# Editing a nanobody against a pentapeptide repeat protein

The target, a pentapeptide repeat-containing protein from *Corynebacterium variabile*, possibly one domain of it: MTIRTHHAGAPFVGLDLSGADFTTVDLRPFADTSDLPSGDRLIRADFTSTRLHKARFIGVRAPRAIFDQADLTDADCTGADFTQTYAPAAKFTRADLTDADFTGADLTGADFTDATVTGADFTDAYLAGATGLDRT

The starting binder, a nanobody: QVQLQESGGGLVQAGGSLRLSCAASGSTSSIDEMGWYRQAPGKQRELVAVIMRGSTDYADSVKGRFTISRDNAKNTVYLQMDSLRPEDTAVYYCNAARFSGGVRDYWGQGTQVTVSS

This is the structural model for those sequences.
Amino acid sequence: MTIRTHHAGAPFVGLDLSGADFTTVDLRPFADTSDLPSGDRLIRADFTSTRLHKARFIGVRAPRAIFDQADLTDADCTGADFTQTYAPAAKFTRADLTDADFTGADLTGADFTDATVTGADFTDAYLAGATGLDRT
Amino acid sequence: QVQLQESGGGLVQAGGSLRLSCAASGSTSSIDEMGWYRQAPGKQRELVAVIMRGSTDYADSVKGRFTISRDNAKNTVYLQMDSLRPEDTAVYYCNAARFSGGVRDYWGQGTQVTVSS
């Protein structure tokens, strides 16, 4: 499945989107324009408990997206912008996170077992309970 | 439920400063993110600044001029606005977001900022 920019009203909660292609998609929160002049509804990319096995997030713009308990096992996240994401207990098992940006992300309890993290940026990330990154 | 009350808006000359405050009340222990958005007449509401666990981000148009900060003990977020320009004129809305247990956004009633040239 190929995802296009501006999928308004598309929370992905609990869906199986394995193999979905989010390459370079813009997932930033935006104001809902479907019922203008409503200014008080914010559309957020919400992948809570979403199955994303082998999904493609190459170069995705997903700052402040929600990945709470999302399963990105084997996903390609090369160059992804995951800054300030809310991703507690997310699974990145065997994911390719080369050059991914997790600056300021909440990764509490996240699983990075066998992930490729070359060049990934975890500055200011919250990593309490995270596994697969620090095996000393 | 979370209730948000903004204060600190007003009329200011270009180049001036204002400081906005937003106090959260109610079930505030679950708030993960707070921020400021603004809406000019006839335009969509847009992000100004956001803070989550001390990590901040800003719209490009305000970087270097605006500073967001949060007092967790008071559940209050601040927006220091310096070097104000007429294009900053808008209603400024405080936002608080809870993510655990499902995404929920809360909004204040807004405070007007008017920057005269």
């Amino acid at each position: 499945m190929t995802i296009r920019t501006h999928h308004a009203g598309a929370p992905f909660v609990g869906l199986d989107l394995s193999g979905a292609d989010f390459t370079t998609v813009d997932l930033r929160p935006f104001a809902d324009t479907s019922d203008l002049p409503s200014g008080d509804r914010l559309i957020r990319a919400d992948f809570t408990s979403t199955r994303l096995h082998k999904a493609r997030f190459i170069g995705v713009r997903a700052p402040r997206a929600i990945f709470d308990q999302a399963d990105l096992t084997d996903a390609d996240c090369t160059g992804a912008d995951f800054t300030q994401t809310y991703a507690p207990a997310a699974k990145f098992t065997r994911a390719d996170l080369t050059d991914a940006d997790f600056t300021g992300a909440d990764l509490t309890g996240a699983d990075f077992t066998d992930a490729t993290v070359t060049g990934a940026d975890f500055t200011d990330a919250y990593l309490a309970g995270a596994t697969g990154l620090d095996r000393t | 439920q979370v209730q948000l009350q903004e204060s600190g808006g007003g009329l200011v000359q270009a180049g001036g400063s204002l400081r906005l405050s937003c106090a959260a009340s109610g079930s505030t222990s679950s708030i993960d993110e707070m921020g400021w958005y603004r809406q000019a007449p006839g335009k969509q509401r847009e992000l100004v600044a956001v803070i989550m666990r001390g990590s901040t981000d800003y719209a490009d148009s305000v970087k270097g001029r605006f500073t967001i900060s949060r007092d967790n003990a008071k559940n209050t977020v601040y927006l220091q606005m310096d070097s104000l320009r007429p294009e900053d004129t808008a209603v400024y809305y405080c936002n608080a977001a809870r993510f655990s247990g499902g995404v929920r956004d809360y909004w204040g009633q807004g405070t007007q900022v008017t920057v005269s040239s």

The site lies in the target's loops and includes Leu42, Arg44, Arg64, Ile66, Gln84, Tyr86, Asp106 and Tyr126. Numbering runs sequentially along each chain, without an antibody scheme. All structures and binding outcomes here are computational predictions, and none has been measured. Each round edits the incumbent, the best binder so far, and is judged against it.

## Round 1: Pro53 and His103

Q: What follows from proline in place of Arg53 (CDR2) and histidine in place of Val103 (CDR3)?

A: The pair ranks far lower, with no reliable pose. Arg53 forms a salt bridge with the target's Asp106 and holds its Tyr126 by packing and a backbone hydrogen bond, while Val103 touches its Ile66. Proline cannot supply that charge, but either edit could be responsible.

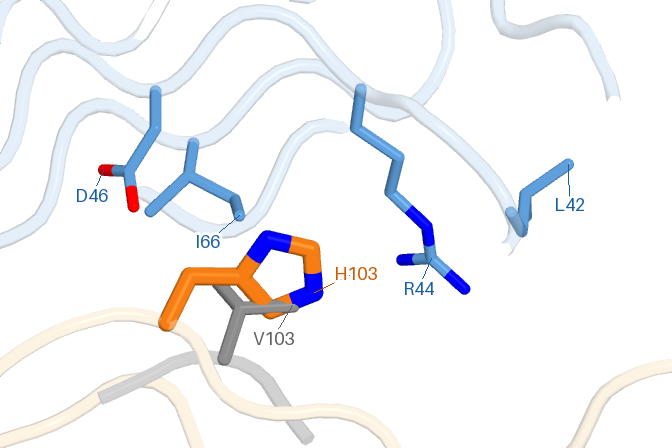
Histidine in place of Val103 near target Arg44 and Ile66, with the old side chain gray, the new orange and the target blue. In every panel, a dashed line is a polar contact in that particular model; the text follows the consensus of the predictions, so the two can differ.

## Round 2: Phe55

Q: How does phenylalanine in place of Ser55 (CDR2) fare?

A: It is strongly disfavored by the calculation, which cannot place it with confidence. Serine hydrogen-bonds to the target's Gln84 through side chain and backbone. The ring removes the hydroxyl and probably crowds this polar spot.

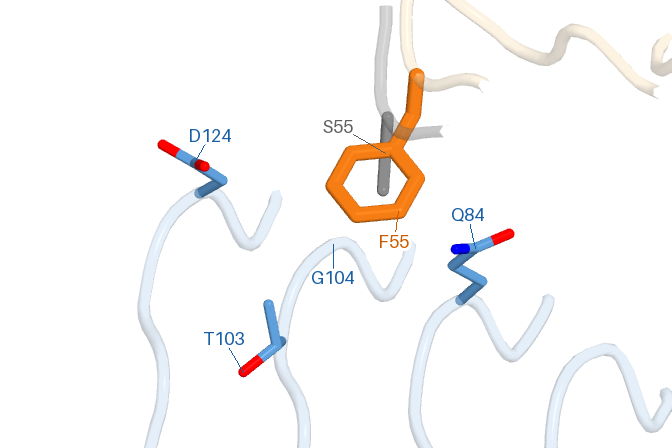
Phenylalanine in place of Ser55, with target Gln84 and Gly104.

## Round 3: Leu103

Q: What about leucine in place of Val103, alone?

A: This is expected to be a much weaker binder. The side chain trades the target's Ile66 for its Arg44. Although CDR2 gains contacts with the target's Gly104 and Ala105, valine's compact shape seems to fit better.

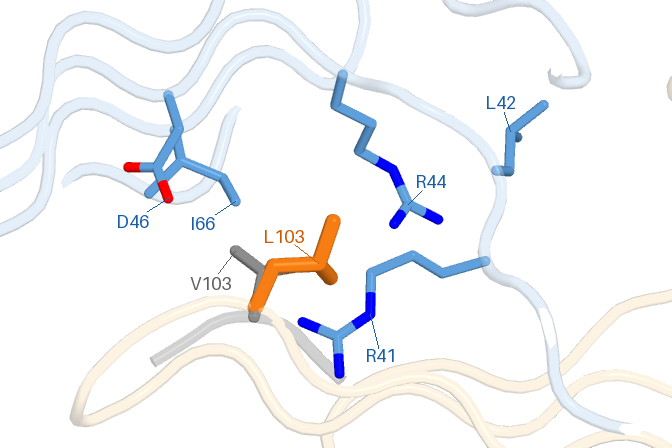
Leucine in place of Val103, with target Arg44 and Ile66.

## Round 4: Trp99 and Trp100

Q: What happens with tryptophan in place of both Phe99 and Ser100 (CDR3)?

A: The variant scores far below the incumbent, and its pose is uncertain. Phe99 lies against the target's Arg44, Ile66 and Tyr86; Ser100 only grazes that tyrosine. Together, the larger rings may overfill the space.

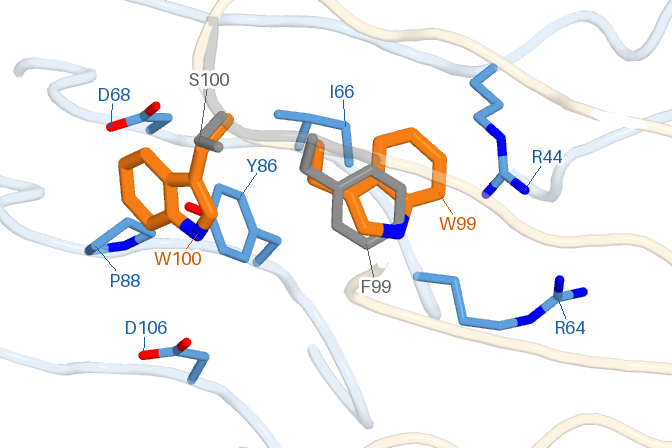
Tryptophan in place of Phe99 and Ser100, laid onto the earlier pose near target Arg44, Ile66 and Tyr86.

## Round 5: Gly52

Q: What does glycine in place of Met52 (CDR2) do?

A: It is predicted to diminish binding sharply, and no dependable pose emerges. Methionine rests on the target's Gln84. Glycine probably leaves a gap and loosens the loop.

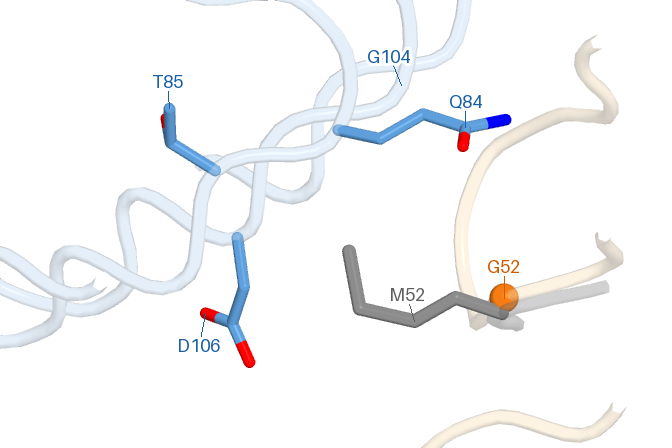
Glycine in place of Met52, with target Gln84 and Thr85.

## Round 6: Trp32

Q: How does tryptophan in place of Asp32 (CDR1) compare?

A: It ranks lower. Aspartate scarcely reaches the target's Tyr86, whereas tryptophan presses against both Tyr86 and Asp106. However, the binder's Ser55 loses its backbone hydrogen bond to the target's Gln84, so the added bulk may disturb CDR2.

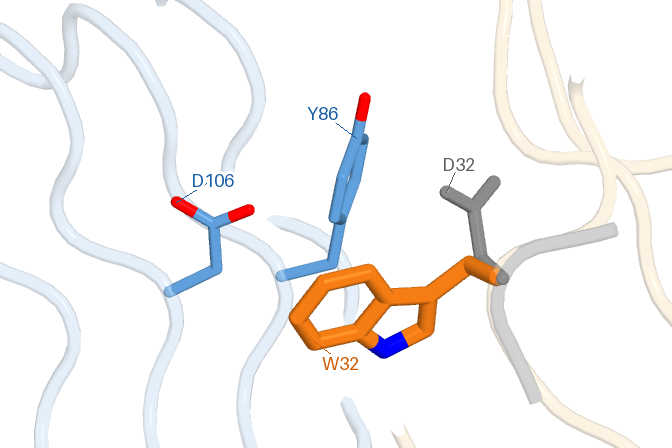
Tryptophan in place of Asp32, with target Tyr86 and Asp106.

## Round 7: Ser97

Q: And serine in place of Ala97 (CDR3)?

A: The calculation disfavors it. Serine hydrogen-bonds to the target's Arg44, which alanine only brushes, while the binder's Gln44 leaves the target's Thr33. Perhaps the new bond does not repay the cost of stripping water from a hydroxyl.

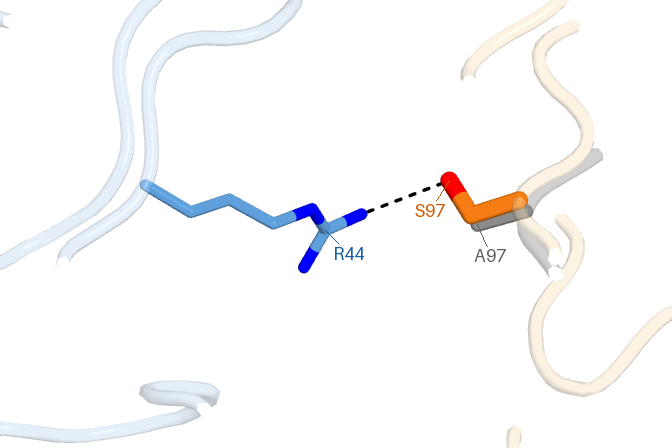
Serine in place of Ala97, with target Arg44.

## Round 8: Leu105

Q: What comes of leucine in place of Asp105 (CDR3)?

A: A far weaker binder is expected, with no trustworthy pose. Aspartate touches the target's Leu42 and forms a salt bridge with its Arg44. Leucine has a similar shape but no charge, which probably accounts for the drop.

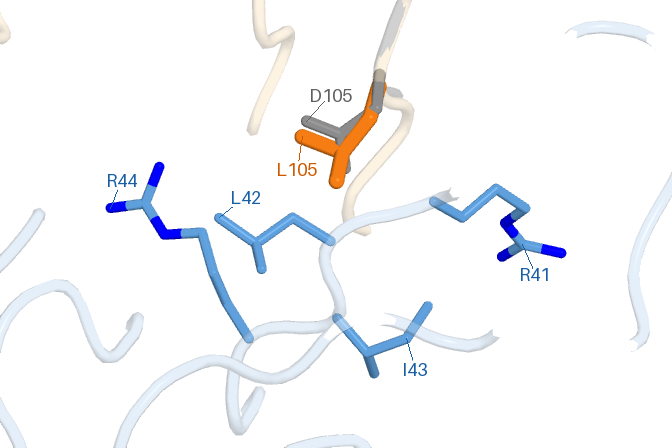
Leucine in place of Asp105, with target Leu42 and Arg44.

## Round 9: Asn32 and Met99

Q: How do asparagine in place of Asp32 and methionine in place of Phe99 fare?

A: They score above the incumbent and are carried forward. Asn32 still only skims the target's Tyr86. Met99 keeps the target's Ile66 and Tyr86 but releases its Arg44; the binder's Val103 now meets that arginine, and Ser100 meets the tyrosine. A flexible side chain may let CDR3 settle, though neither edit can be credited alone.

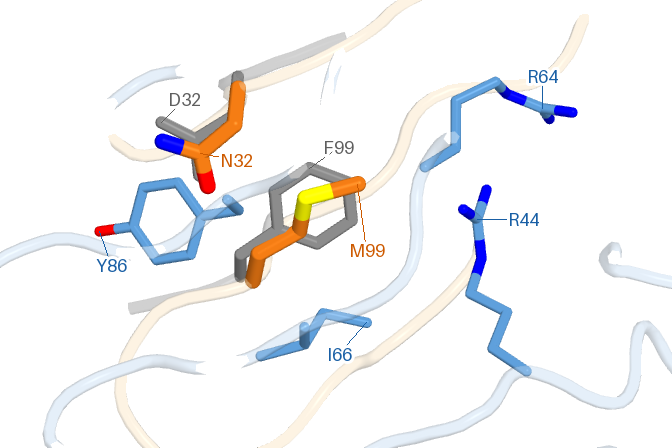
Methionine in place of Phe99 and asparagine in place of Asp32, with target Arg44, Ile66 and Tyr86.

## Round 10: Phe54 and Arg95

Q: What about phenylalanine in place of Gly54 (CDR2) with arginine in place of Asn95 (CDR3)?

A: This pair ranks much lower, its placement unresolved. Gly54 has no lasting target contact, and Asn95 lightly touches the target's Leu42 and Arg44. Repulsion between arginines or strain from losing glycine could explain it.

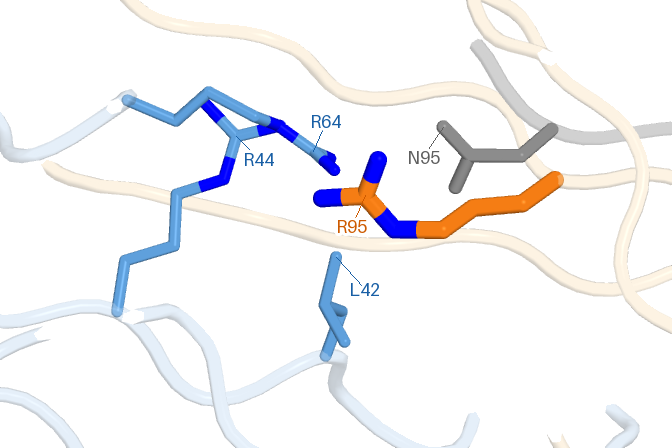
Arginine in place of Asn95, with target Leu42, Arg44 and Arg64.

## Round 11: Phe56

Q: What does phenylalanine in place of Thr56 (CDR2) bring?

A: It ranks about level, so the incumbent stays. Position 56 goes from grazing the target's Gln84 to a backbone hydrogen bond with it, while Ser55 loses its own backbone bond there. This and other exchanges appear to cancel.

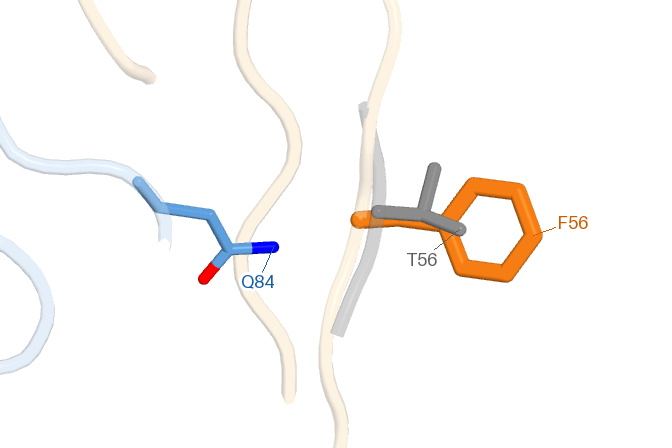
Phenylalanine in place of Thr56, with target Gln84.

## Round 12: Glu105

Q: What happens with glutamate in place of Asp105?

A: Binding is predicted to diminish greatly. Glutamate keeps the salt bridge to the target's Arg44 but no longer packs against it, and the binder's Trp107 loses the target's Leu42. Taken with the leucine result, this suggests that both charge and length matter.

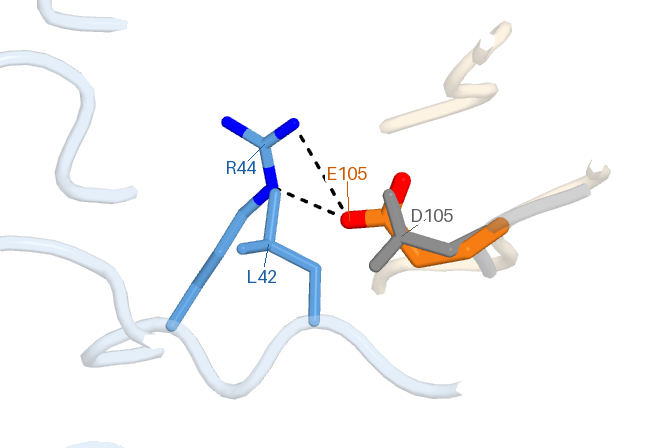
Glutamate in place of Asp105, with target Leu42 and Arg44.

## Round 13: Ser57

Q: How does serine in place of Asp57 (CDR2) compare?

A: It is favored by the calculation and joins the incumbent. Aspartate hardly touches the target's Gln84, whereas serine hydrogen-bonds to it. The binder's Leu47 also reaches the target's Arg64, and Met52 its Ala105. A small, neutral side chain may allow a closer fit.

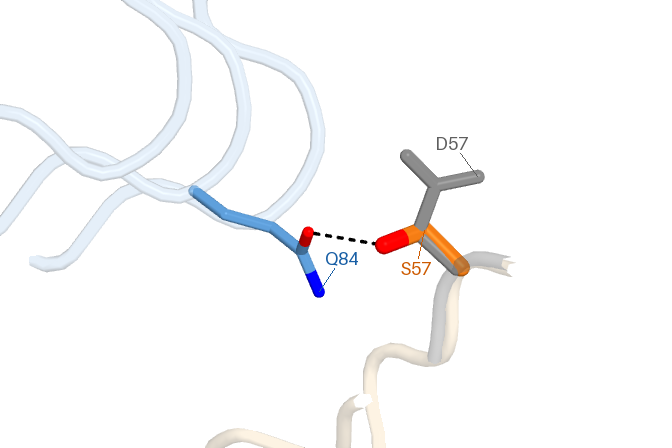
Serine in place of Asp57, with target Gln84.

## Round 14: Ala100 and Pro103

Q: What follows from alanine in place of Ser100 with proline in place of Val103?

A: The pair scores far below the incumbent, without a convincing pose. Ser100 only brushes the target's Asp68 and Tyr86, but Val103 now lies against its Arg44, Asp46 and Ile66, with a backbone hydrogen bond to Asp46. Proline lacks a backbone NH and may break that bond, although alanine could contribute too.

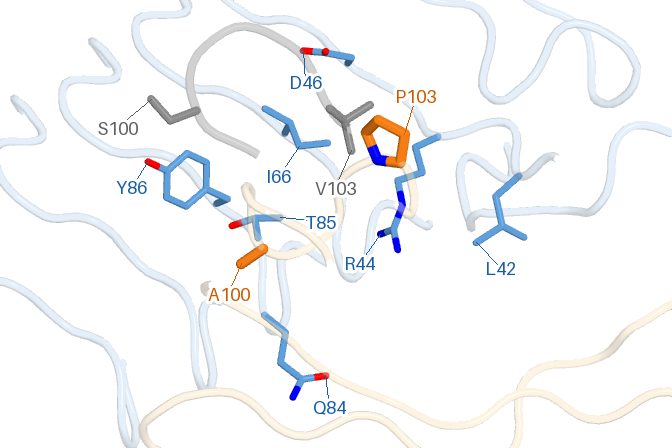
Proline in place of Val103 and alanine in place of Ser100, laid onto the earlier pose near target Asp46, Ile66 and Tyr86.

## Round 15: Phe52

Q: What does phenylalanine in place of Met52 do?

A: It is predicted to boost binding and is kept. Methionine touches the target's Gln84 and Ala105; the ring spans its Gln84, Thr85, Tyr86 and Asp106. Given the glycine result, this position seems to reward filling the space.

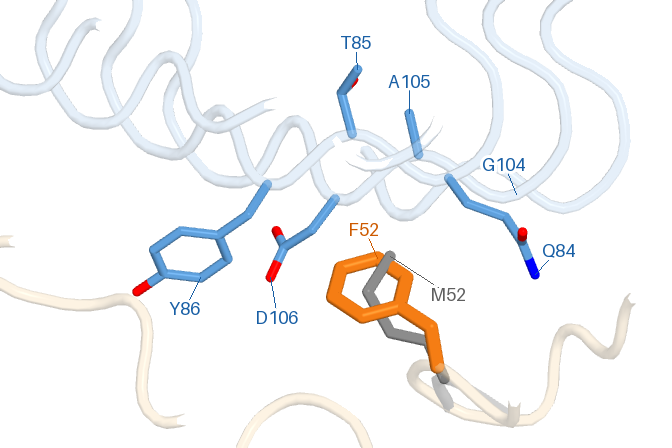
Phenylalanine in place of Met52, with target Gln84, Thr85, Tyr86 and Asp106.

## Round 16: Ile28 and Leu99

Q: How do isoleucine in place of Thr28 (CDR1) and leucine in place of Met99 fare?

A: They score about the same as the incumbent and are not adopted. Neither residue at 28 steadily touches the target. Leu99 adds the target's Arg44 to Ile66 and Tyr86, but the binder's Val103 loses its backbone bond to the target's Asp46, perhaps offsetting the gain.

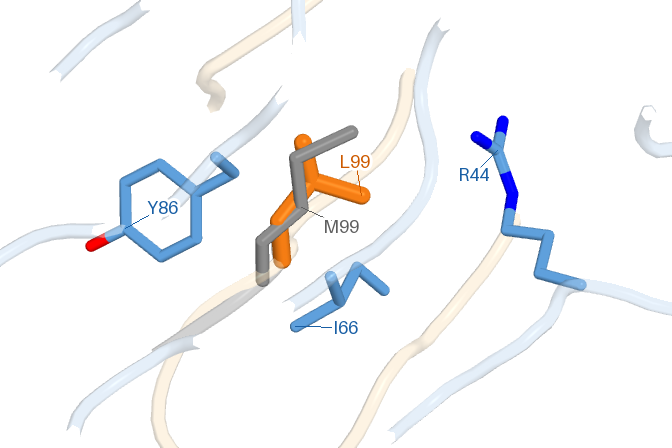
Leucine in place of Met99, with target Arg44, Ile66 and Tyr86.

## Round 17: Lys32

Q: What comes of lysine in place of Asn32?

A: It is expected to be a weaker binder. Asparagine by now rests on the target's Tyr86, while lysine finds no steady partner. The binder's Val103 also loses the target's Asp46, and Trp107 its Leu42. Like tryptophan, lysine may be too large here.

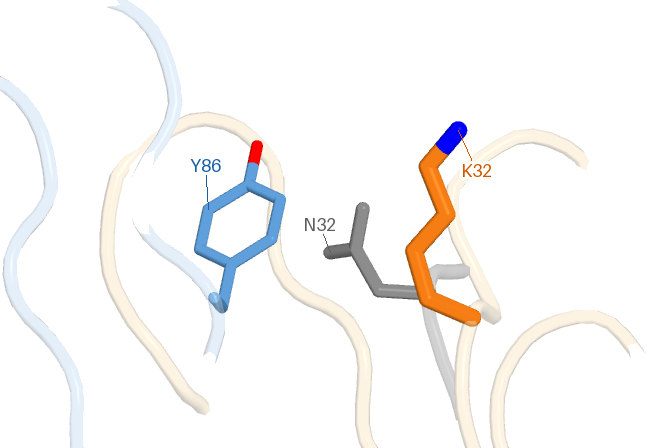
Lysine in place of Asn32, with target Tyr86.

## The final design

The best design, from round 15, carries Asn32, Phe52, Ser57 and Met99: QVQLQESGGGLVQAGGSLRLSCAASGSTSSINEMGWYRQAPGKQRELVAVIFRGSTSYADSVKGRFTISRDNAKNTVYLQMDSLRPEDTAVYYCNAARMSGGVRDYWGQGTQVTVSS

It ranks far higher than the start, and its interface is predicted with confidence.

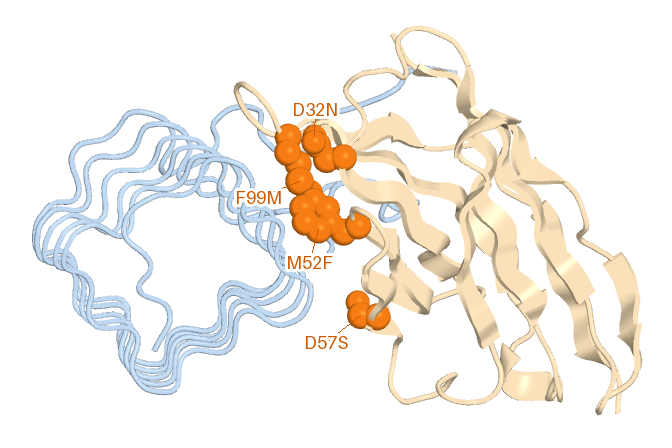
The final complex, target pale blue and binder pale orange, with side chains that differ from the start as orange spheres.

## What this target wants

The predictions favor acidic partners for the target's arginines: Glu33 bridging Arg44 and Arg64, and specifically aspartate at 105 for Arg44. In CDR2, they favor an aromatic ring at 52 and serines at 55 and 57 for the target's Gln84, with Arg53 retained against its Asp106 and Tyr126.

Around the target's Ile66 and Tyr86, the favored binder has compact Val103, methionine or leucine at 99, and modest-sized Asn32. The framework's Tyr37, Arg45 and Trp107, never edited, cover the target's Asp40 and Leu42.

The predictions argue against bulk at binder positions 32 and 55, paired tryptophans at 99 and 100, glycine at 52, serine at 97, and replacing Val103 or Asp105 even with close relatives. A new contact appears to help only when the surrounding fit survives.